# Shaping a minibinder against a DUF3168 protein

The starting design is a 63-residue minibinder, a leading loop followed by two helices, and all three parts touch the target, a DUF3168 domain-containing protein from unclassified Bacteroidota. Every structure and binding outcome here is a computational estimate, and none has been measured.

Target sequence: MKRIYEGVAKLIQDNVFEIAWIDQDTGQLEYYTLRPGLDFPAALIDVSYTDCQNNGAGQEQRCTVEINVRLVFEVWSEANMAAPESVRDLALSFYDIIDKVRLALHARKIATGEVLYRTSVRPERREDGLKVFNMSFRCKTTEK

Starting binder: QNSSFRYRYWNTPPARELFRAARERNLVLMIKARKGDKEAARELKELERTMKEVIQALKRAQQ

Predicted starting complex, target first:
Amino acid sequence: MKRIYEGVAKLIQDNVFEIAWIDQDTGQLEYYTLRPGLDFPAALIDVSYTDCQNNGAGQEQRCTVEINVRLVFEVWSEANMAAPESVRDLALSFYDIIDKVRLALHARKIATGEVLYRTSVRPERREDGLKVFNMSFRCKTTEK
Amino acid sequence: QNSSFRYRYWNTPPARELFRAARERNLVLMIKARKGDKEAARELKELERTMKEVIQALKRAQQ
Repeated sequence: MKRIYEGVAKLIQDNVFEIAWIDQDTGQLEYYTLRPGLDFPAALIDVSYTDCQNNGAGQEQRCTVEINVRLVFEVWSEANMAAPESVRDLALSFYDIIDKVRLALHARKIATGEVLYRTSVRPERREDGLKVFNMSFRCKTTEK
Repeated sequence: QNSSFRYRYWNTPPARELFRAARERNLVLMIKARKGDKEAARELKELERTMKEVIQALKRAQQ
């Protein structure tokens, strides 16, 4: 899991300067007092193994890996730009950044050789003034 | 436990400020380009090229 996480994080870091913070998703958006201790826009990465199949009689397994990238944006406008069209313009810019993350990850090989394919992008409803998109990817890996 | 990959090889005050300023400029340019400003669209491409070069230089400095 660590190598997959690091591979994904490195692709974002190297190719998407628009992302200010890259981290594991450890509940930063669920457990905070005033605001999450992140810089925005942030990418929070979660890696899980699903459908692990034994590969022969040995201890080797072929696993499907599911990767979720939460892209986190602060919707709050600056004091000088509180107009509704400024908020709309900012929100539309989030889609441009989301697409850059897609370009950095979809059909791209991480350092350990696995190839990522995007499976979905879904908005996440929130009550705290953050705009979040869940971008999901899948790859296959061999565990020894 | 966790740390941002940003702090791995460009975590100095000058580098952090460089990237912060670049992100701020990028947002301004993106908004202008969406409204049809062709010079802003050109500046966006230049900014993207420049930042790729900066990233590669920082990666080489880590090796």

The binder's loop lies along target Gln13 and Ile22. Both helices gather around target Phe17, while binder Arg34 and Lys35 form salt bridges with target Asp96 and Asp89. Each variant is built on and compared with the best design so far, called the template.

## The helices and the leading loop

What happens when p.Arg34Leu, p.Glu48Gln and p.Ile55Lys alter the helices' charges? The result is computed to be strongly unfavorable. The changes remove the charges that paired with target Asp96 and Lys100, and replace a hydrophobic neighbor of target Asp14. Lost salt bridges may be responsible, but no reliable pose emerges to check that.

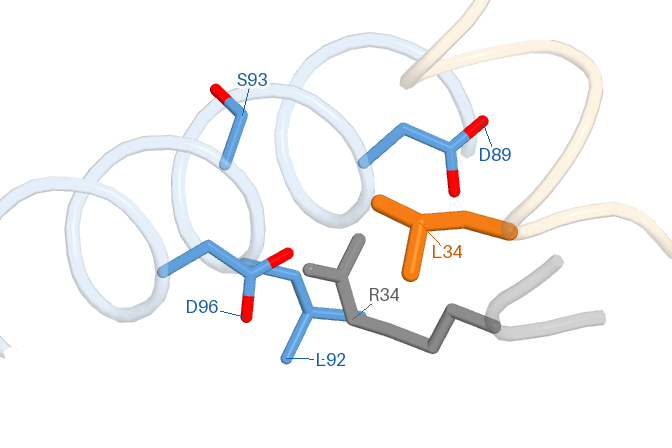
The p.Arg34Leu change near target Leu92 and Asp96, with the old side chain gray, the new one orange and target residues blue. Only one of the repeated predictions is pictured each time, with dashes for its possible hydrogen bonds; the text goes by what most predictions agree on, which may be fewer bonds.

How do p.Phe5Tyr and p.Tyr7Leu in the loop fare with p.Asn26Ser in the first helix? They are computed to be favorable, and all three enter the template. Binder Ser26 still rests against target Phe17 and adds a hydrogen bond to target Glu18, which binder Met30 now also reaches. Position 5 gives up its packing against target Tyr5, Glu6 and Ala9, while position 7 only grazes the surface before and after. The new hydrogen bond is a plausible contributor, though its effect is not isolated.

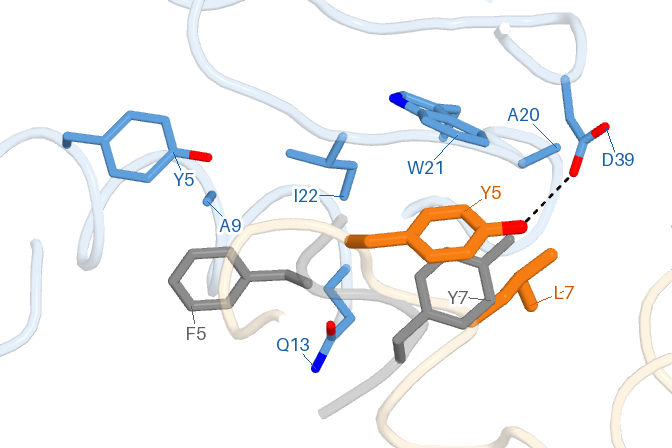
The p.Phe5Tyr and p.Tyr7Leu changes near target Tyr5, Ala20, Trp21 and Ile22.

What does p.Ala22Leu do in the first helix? This single change is computed to be highly unfavorable. The alanine sits directly against target Phe17, and with leucine the binder cannot be placed with confidence. There is probably room for a methyl group here and little more.

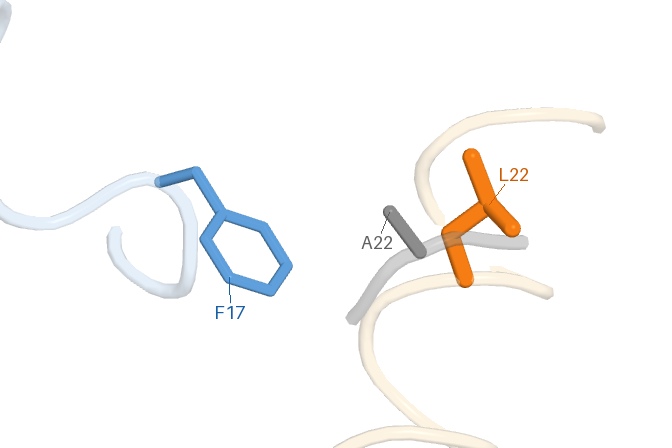
The p.Ala22Leu change beside target Phe17.

And p.Ile31Arg, farther along that helix? It is computed to be unfavorable. Isoleucine lies against target Asp89 and Leu90, whereas arginine only brushes Asp89. A nearby acid does not guarantee a salt bridge, and the swap seems to surrender packing for little return.

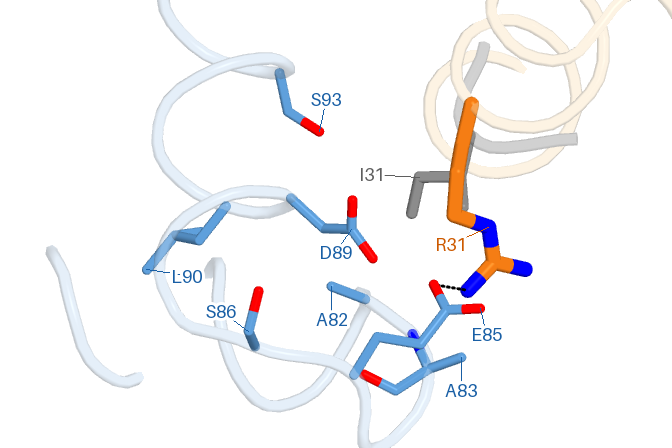
The p.Ile31Arg change near target Asp89 and Leu90.

## Around the target's acidic patch

How does the binder respond to p.Arg23Gln, p.Arg34Phe and p.Met51Leu? The set is computed to be strongly unfavorable, leaving no dependable pose. In the template, Arg23 leans on target Glu18 and Ala20, Met51 meets target Phe17, and Arg34 bonds with target Asp89, Ser93 and Asp96. Phenylalanine cannot supply those polar bonds, although any of the changes could contribute.

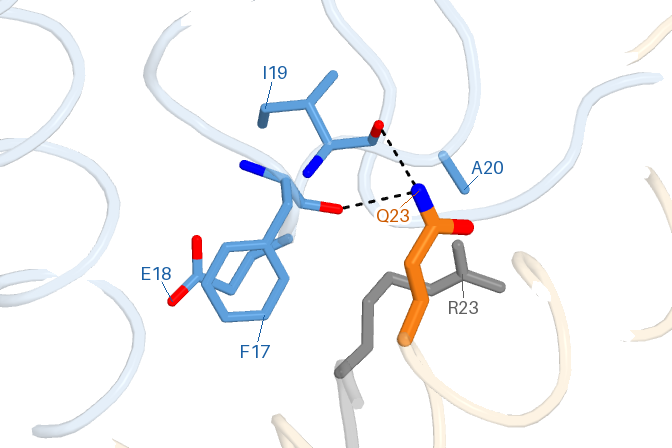
The p.Arg23Gln change near target Glu18 and Ala20.

What about p.Arg34Gln alone? It is computed to be about neutral, so the template keeps arginine. Glutamine stays against target Leu92 and replaces the salt bridge to target Asp96 with a hydrogen bond. This suggests that a polar partner is enough here, even without a charge.

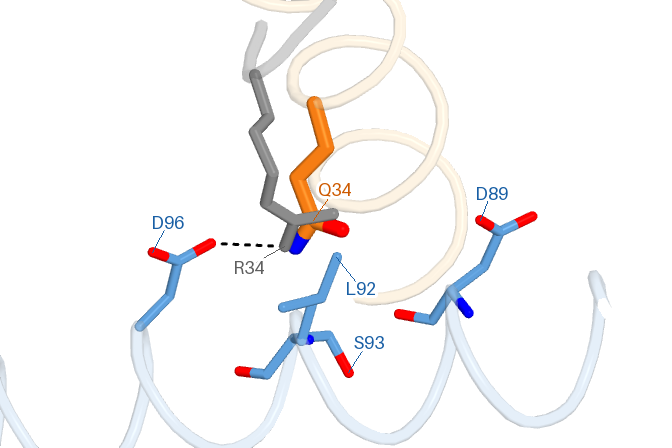
The p.Arg34Gln change near target Leu92 and Asp96.

Where do p.Tyr5Leu, p.Arg23Gln and p.Met30Val lead? Together they are computed to be very unfavorable, and the binder's placement becomes uncertain. Its Tyr5 only skimmed target Ile22, but Met30 spanned target Glu18, Asp96, Ile97 and Lys100. Short, branched valine probably cannot match that reach, though losing binder Arg23 again clouds the explanation.

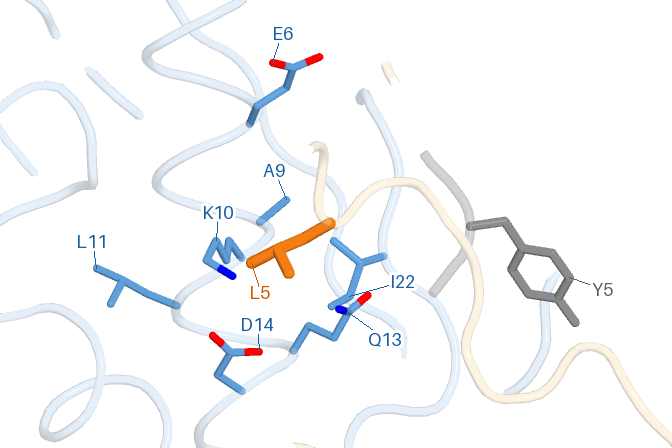
The p.Tyr5Leu change near target Ala9 and Ile22, with the variant laid onto the earlier design's pose.

What comes of combining p.Tyr5Arg, p.Arg34Met and p.Leu47Tyr? This variant is computed to be strongly unfavorable, with no trustworthy pose. Methionine lacks arginine's hydrogen bond donors for target Asp96, and tyrosine may crowd target Phe17 where leucine fitted. Neither effect can be separated from that of the loop's new charge.

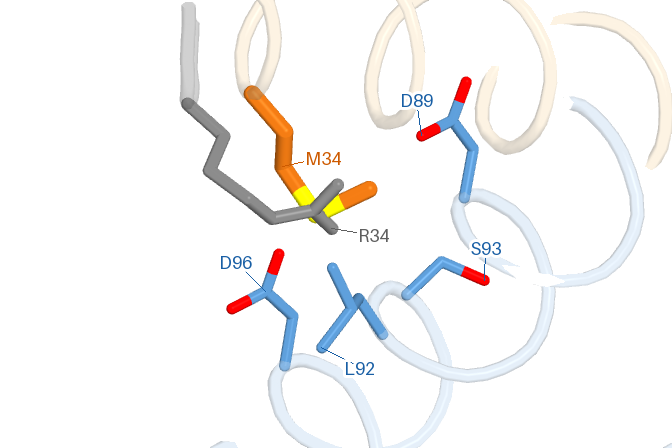
The p.Arg34Met change near target Asp89, Ser93 and Asp96.

## Along the target's exposed backbone

How does p.Trp10Arg play out in the loop? It is computed to be favorable and is carried forward. Tryptophan rested on target Gln13, while arginine hydrogen bonds to the backbone of target Phe17 and Ile19. Binder Arg6 also gains a salt bridge with target Glu6. A long, flexible donor appears to suit this site better than a bulky ring.

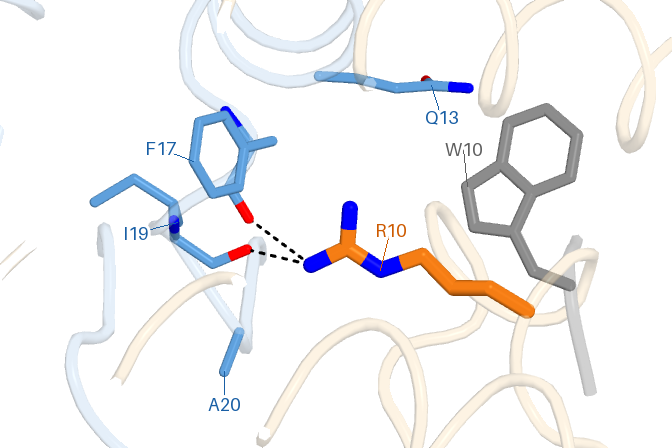
The p.Trp10Arg change near target Gln13, Phe17 and Ile19.

What if three leucines change at once, through p.Leu7Val, p.Leu27Asn and p.Leu44Ala? The outcome is computed to be highly unfavorable. Binder Leu7 by now nestles among target Gln13, Ala20, Trp21 and Ile22, and valine retains only Trp21 and Ile22. The already faint contacts at positions 27 and 44 dwindle, and binder Arg6 loses its salt bridge. Reduced packing may explain the result, which comes despite a new bridge from binder Arg16 to target Asp39.

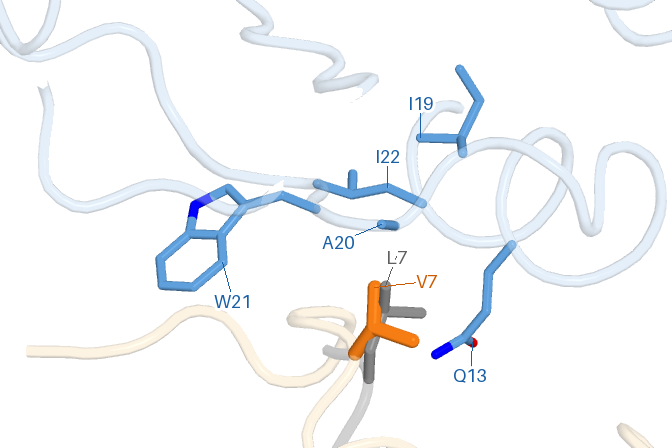
The p.Leu7Val change near target Gln13, Ala20, Trp21 and Ile22.

## The second helix and the loop

What is the effect of p.Glu48Asn? The change is computed to be favorable, and it joins the template. A salt bridge to target Lys100 becomes a hydrogen bond, while binder Gln56 gains a hydrogen bond to target Asp14. The glutamate lay near target Glu18 in the starting design, so a neutral amide may ease repulsion while still engaging the lysine.

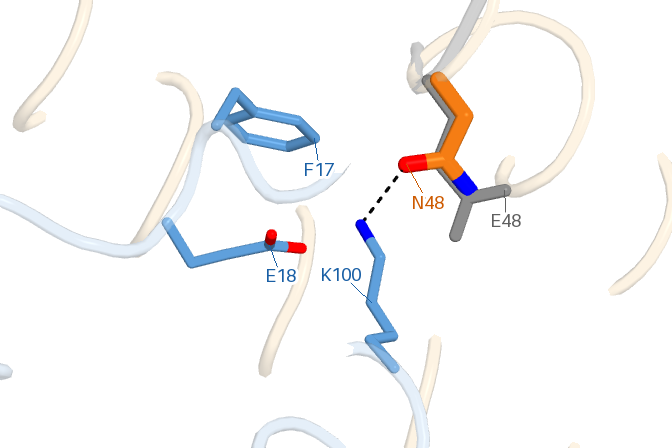
The p.Glu48Asn change near target Glu18 and Lys100.

Does p.Arg8Gly make a difference? It is computed to be roughly neutral and is not kept. Arginine had no stable contact, and glycine only grazes target Gln13. Binder Leu7 and Tyr9 gain hydrogen bonds while Ser4 loses its bond to target Ile22, so the shifts may cancel.

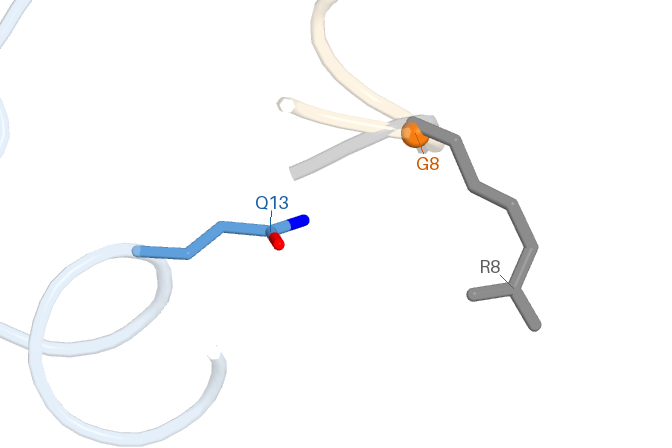
The p.Arg8Gly change near target Gln13, with the old binder laid onto the new pose.

How do p.Leu7Phe, p.Asn48Glu and p.Lys52Gln compare with the template? They are computed to be unfavorable. Phenylalanine extends its packing to target Ile19, but binder Ser4 and Arg10 lose bonds to the backbone of target Ile22 and Phe17. The restored glutamate bridges to target Lys100 yet sits near target Glu18, and position 52 switches from target Asn15 to Asp14. Repulsion and a disturbed loop could both contribute.

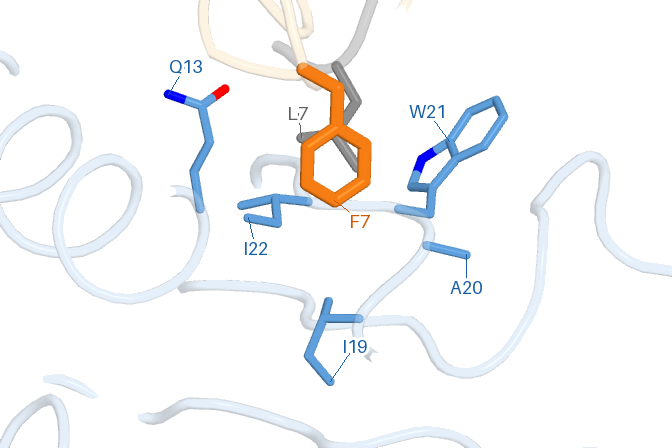
The p.Leu7Phe change near target Ile19, Trp21 and Ile22.

## The chain's tip and the flanks of the interface

What does p.Gln1Gly do at the binder's tip? It is computed to be essentially neutral, and the template stands. Neither residue makes lasting contact with the target.

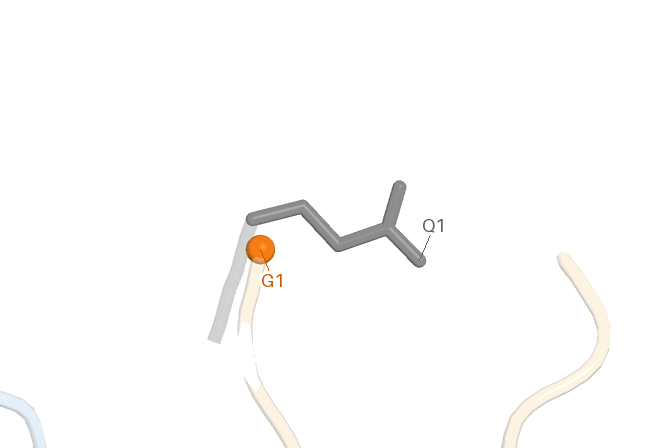
The p.Gln1Gly change, with no target residue close enough to be drawn.

And p.Leu27Met in the first helix? The swap is computed to be about even, so leucine stays. Contact moves from target Leu90 and Ile97 to Ser93, which suggests that either hydrophobic side chain can find a resting place.

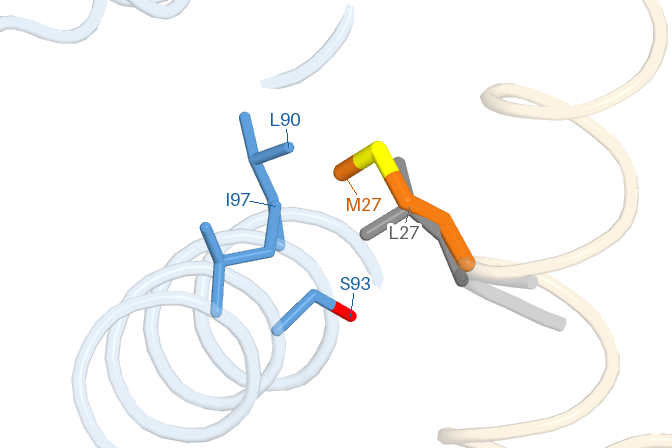
The p.Leu27Met change near target Leu90, Ser93 and Ile97.

What follows from p.Leu7Ile, p.Phe19Val and p.Gln56His? The combination is computed to be strongly unfavorable. Isoleucine loses touch with target Ala20 and Trp21, valine drops a light contact with target Phe17, and histidine forfeits the hydrogen bond to target Asp14. Binder Ser4 and Arg6 also lose polar bonds. As with valine at position 7, branching next to the backbone may unsettle the loop, though neither change is tested alone.

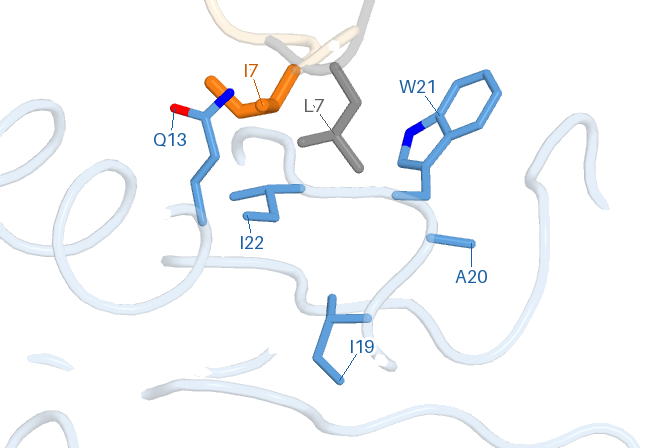
The p.Leu7Ile change near target Gln13, Ala20, Trp21 and Ile22.

## The whole interface

The best design carries p.Phe5Tyr, p.Tyr7Leu, p.Trp10Arg, p.Asn26Ser and p.Glu48Asn. It is computed to be far more favorable than the start, with a confidently predicted interface.

Final binder: QNSSYRLRYRNTPPARELFRAARERSLVLMIKARKGDKEAARELKELNRTMKEVIQALKRAQQ

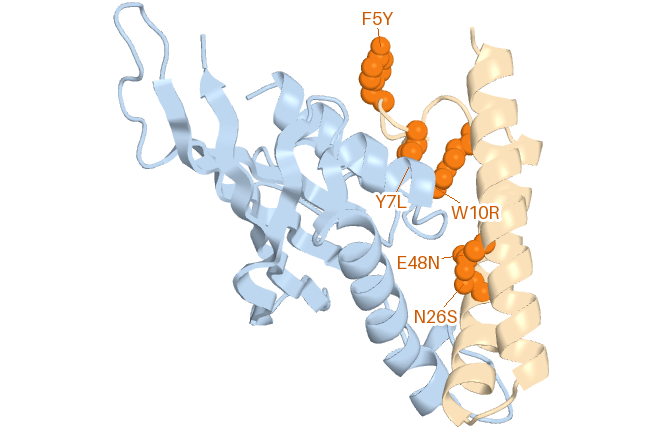
The final complex, with the target pale blue, the binder pale orange and side chains that differ from the start as orange spheres.

The predictions favor a binder that surrounds target Phe17 with a small Ala22 and hydrophobic Leu47, Met51 and Ile55, while Ser26 bonds to target Glu18. In the loop, they favor Leu7 against target Ala20 to Ile22, with Ser4 and Arg10 bonding to the target's backbone. Binder position 48 does better with neutral asparagine facing target Lys100, and position 34 accepts arginine or glutamine opposite target Asp96. Nearby, the binder's packing comes from Met30, Ile31 and either leucine or methionine at 27.

The clearest predicted changes to avoid are leucine at 22 and arginine at 31. Hydrophobic residues at 34, glutamine at 23, and valine or isoleucine at 7 also look risky, although that evidence comes only from combined changes.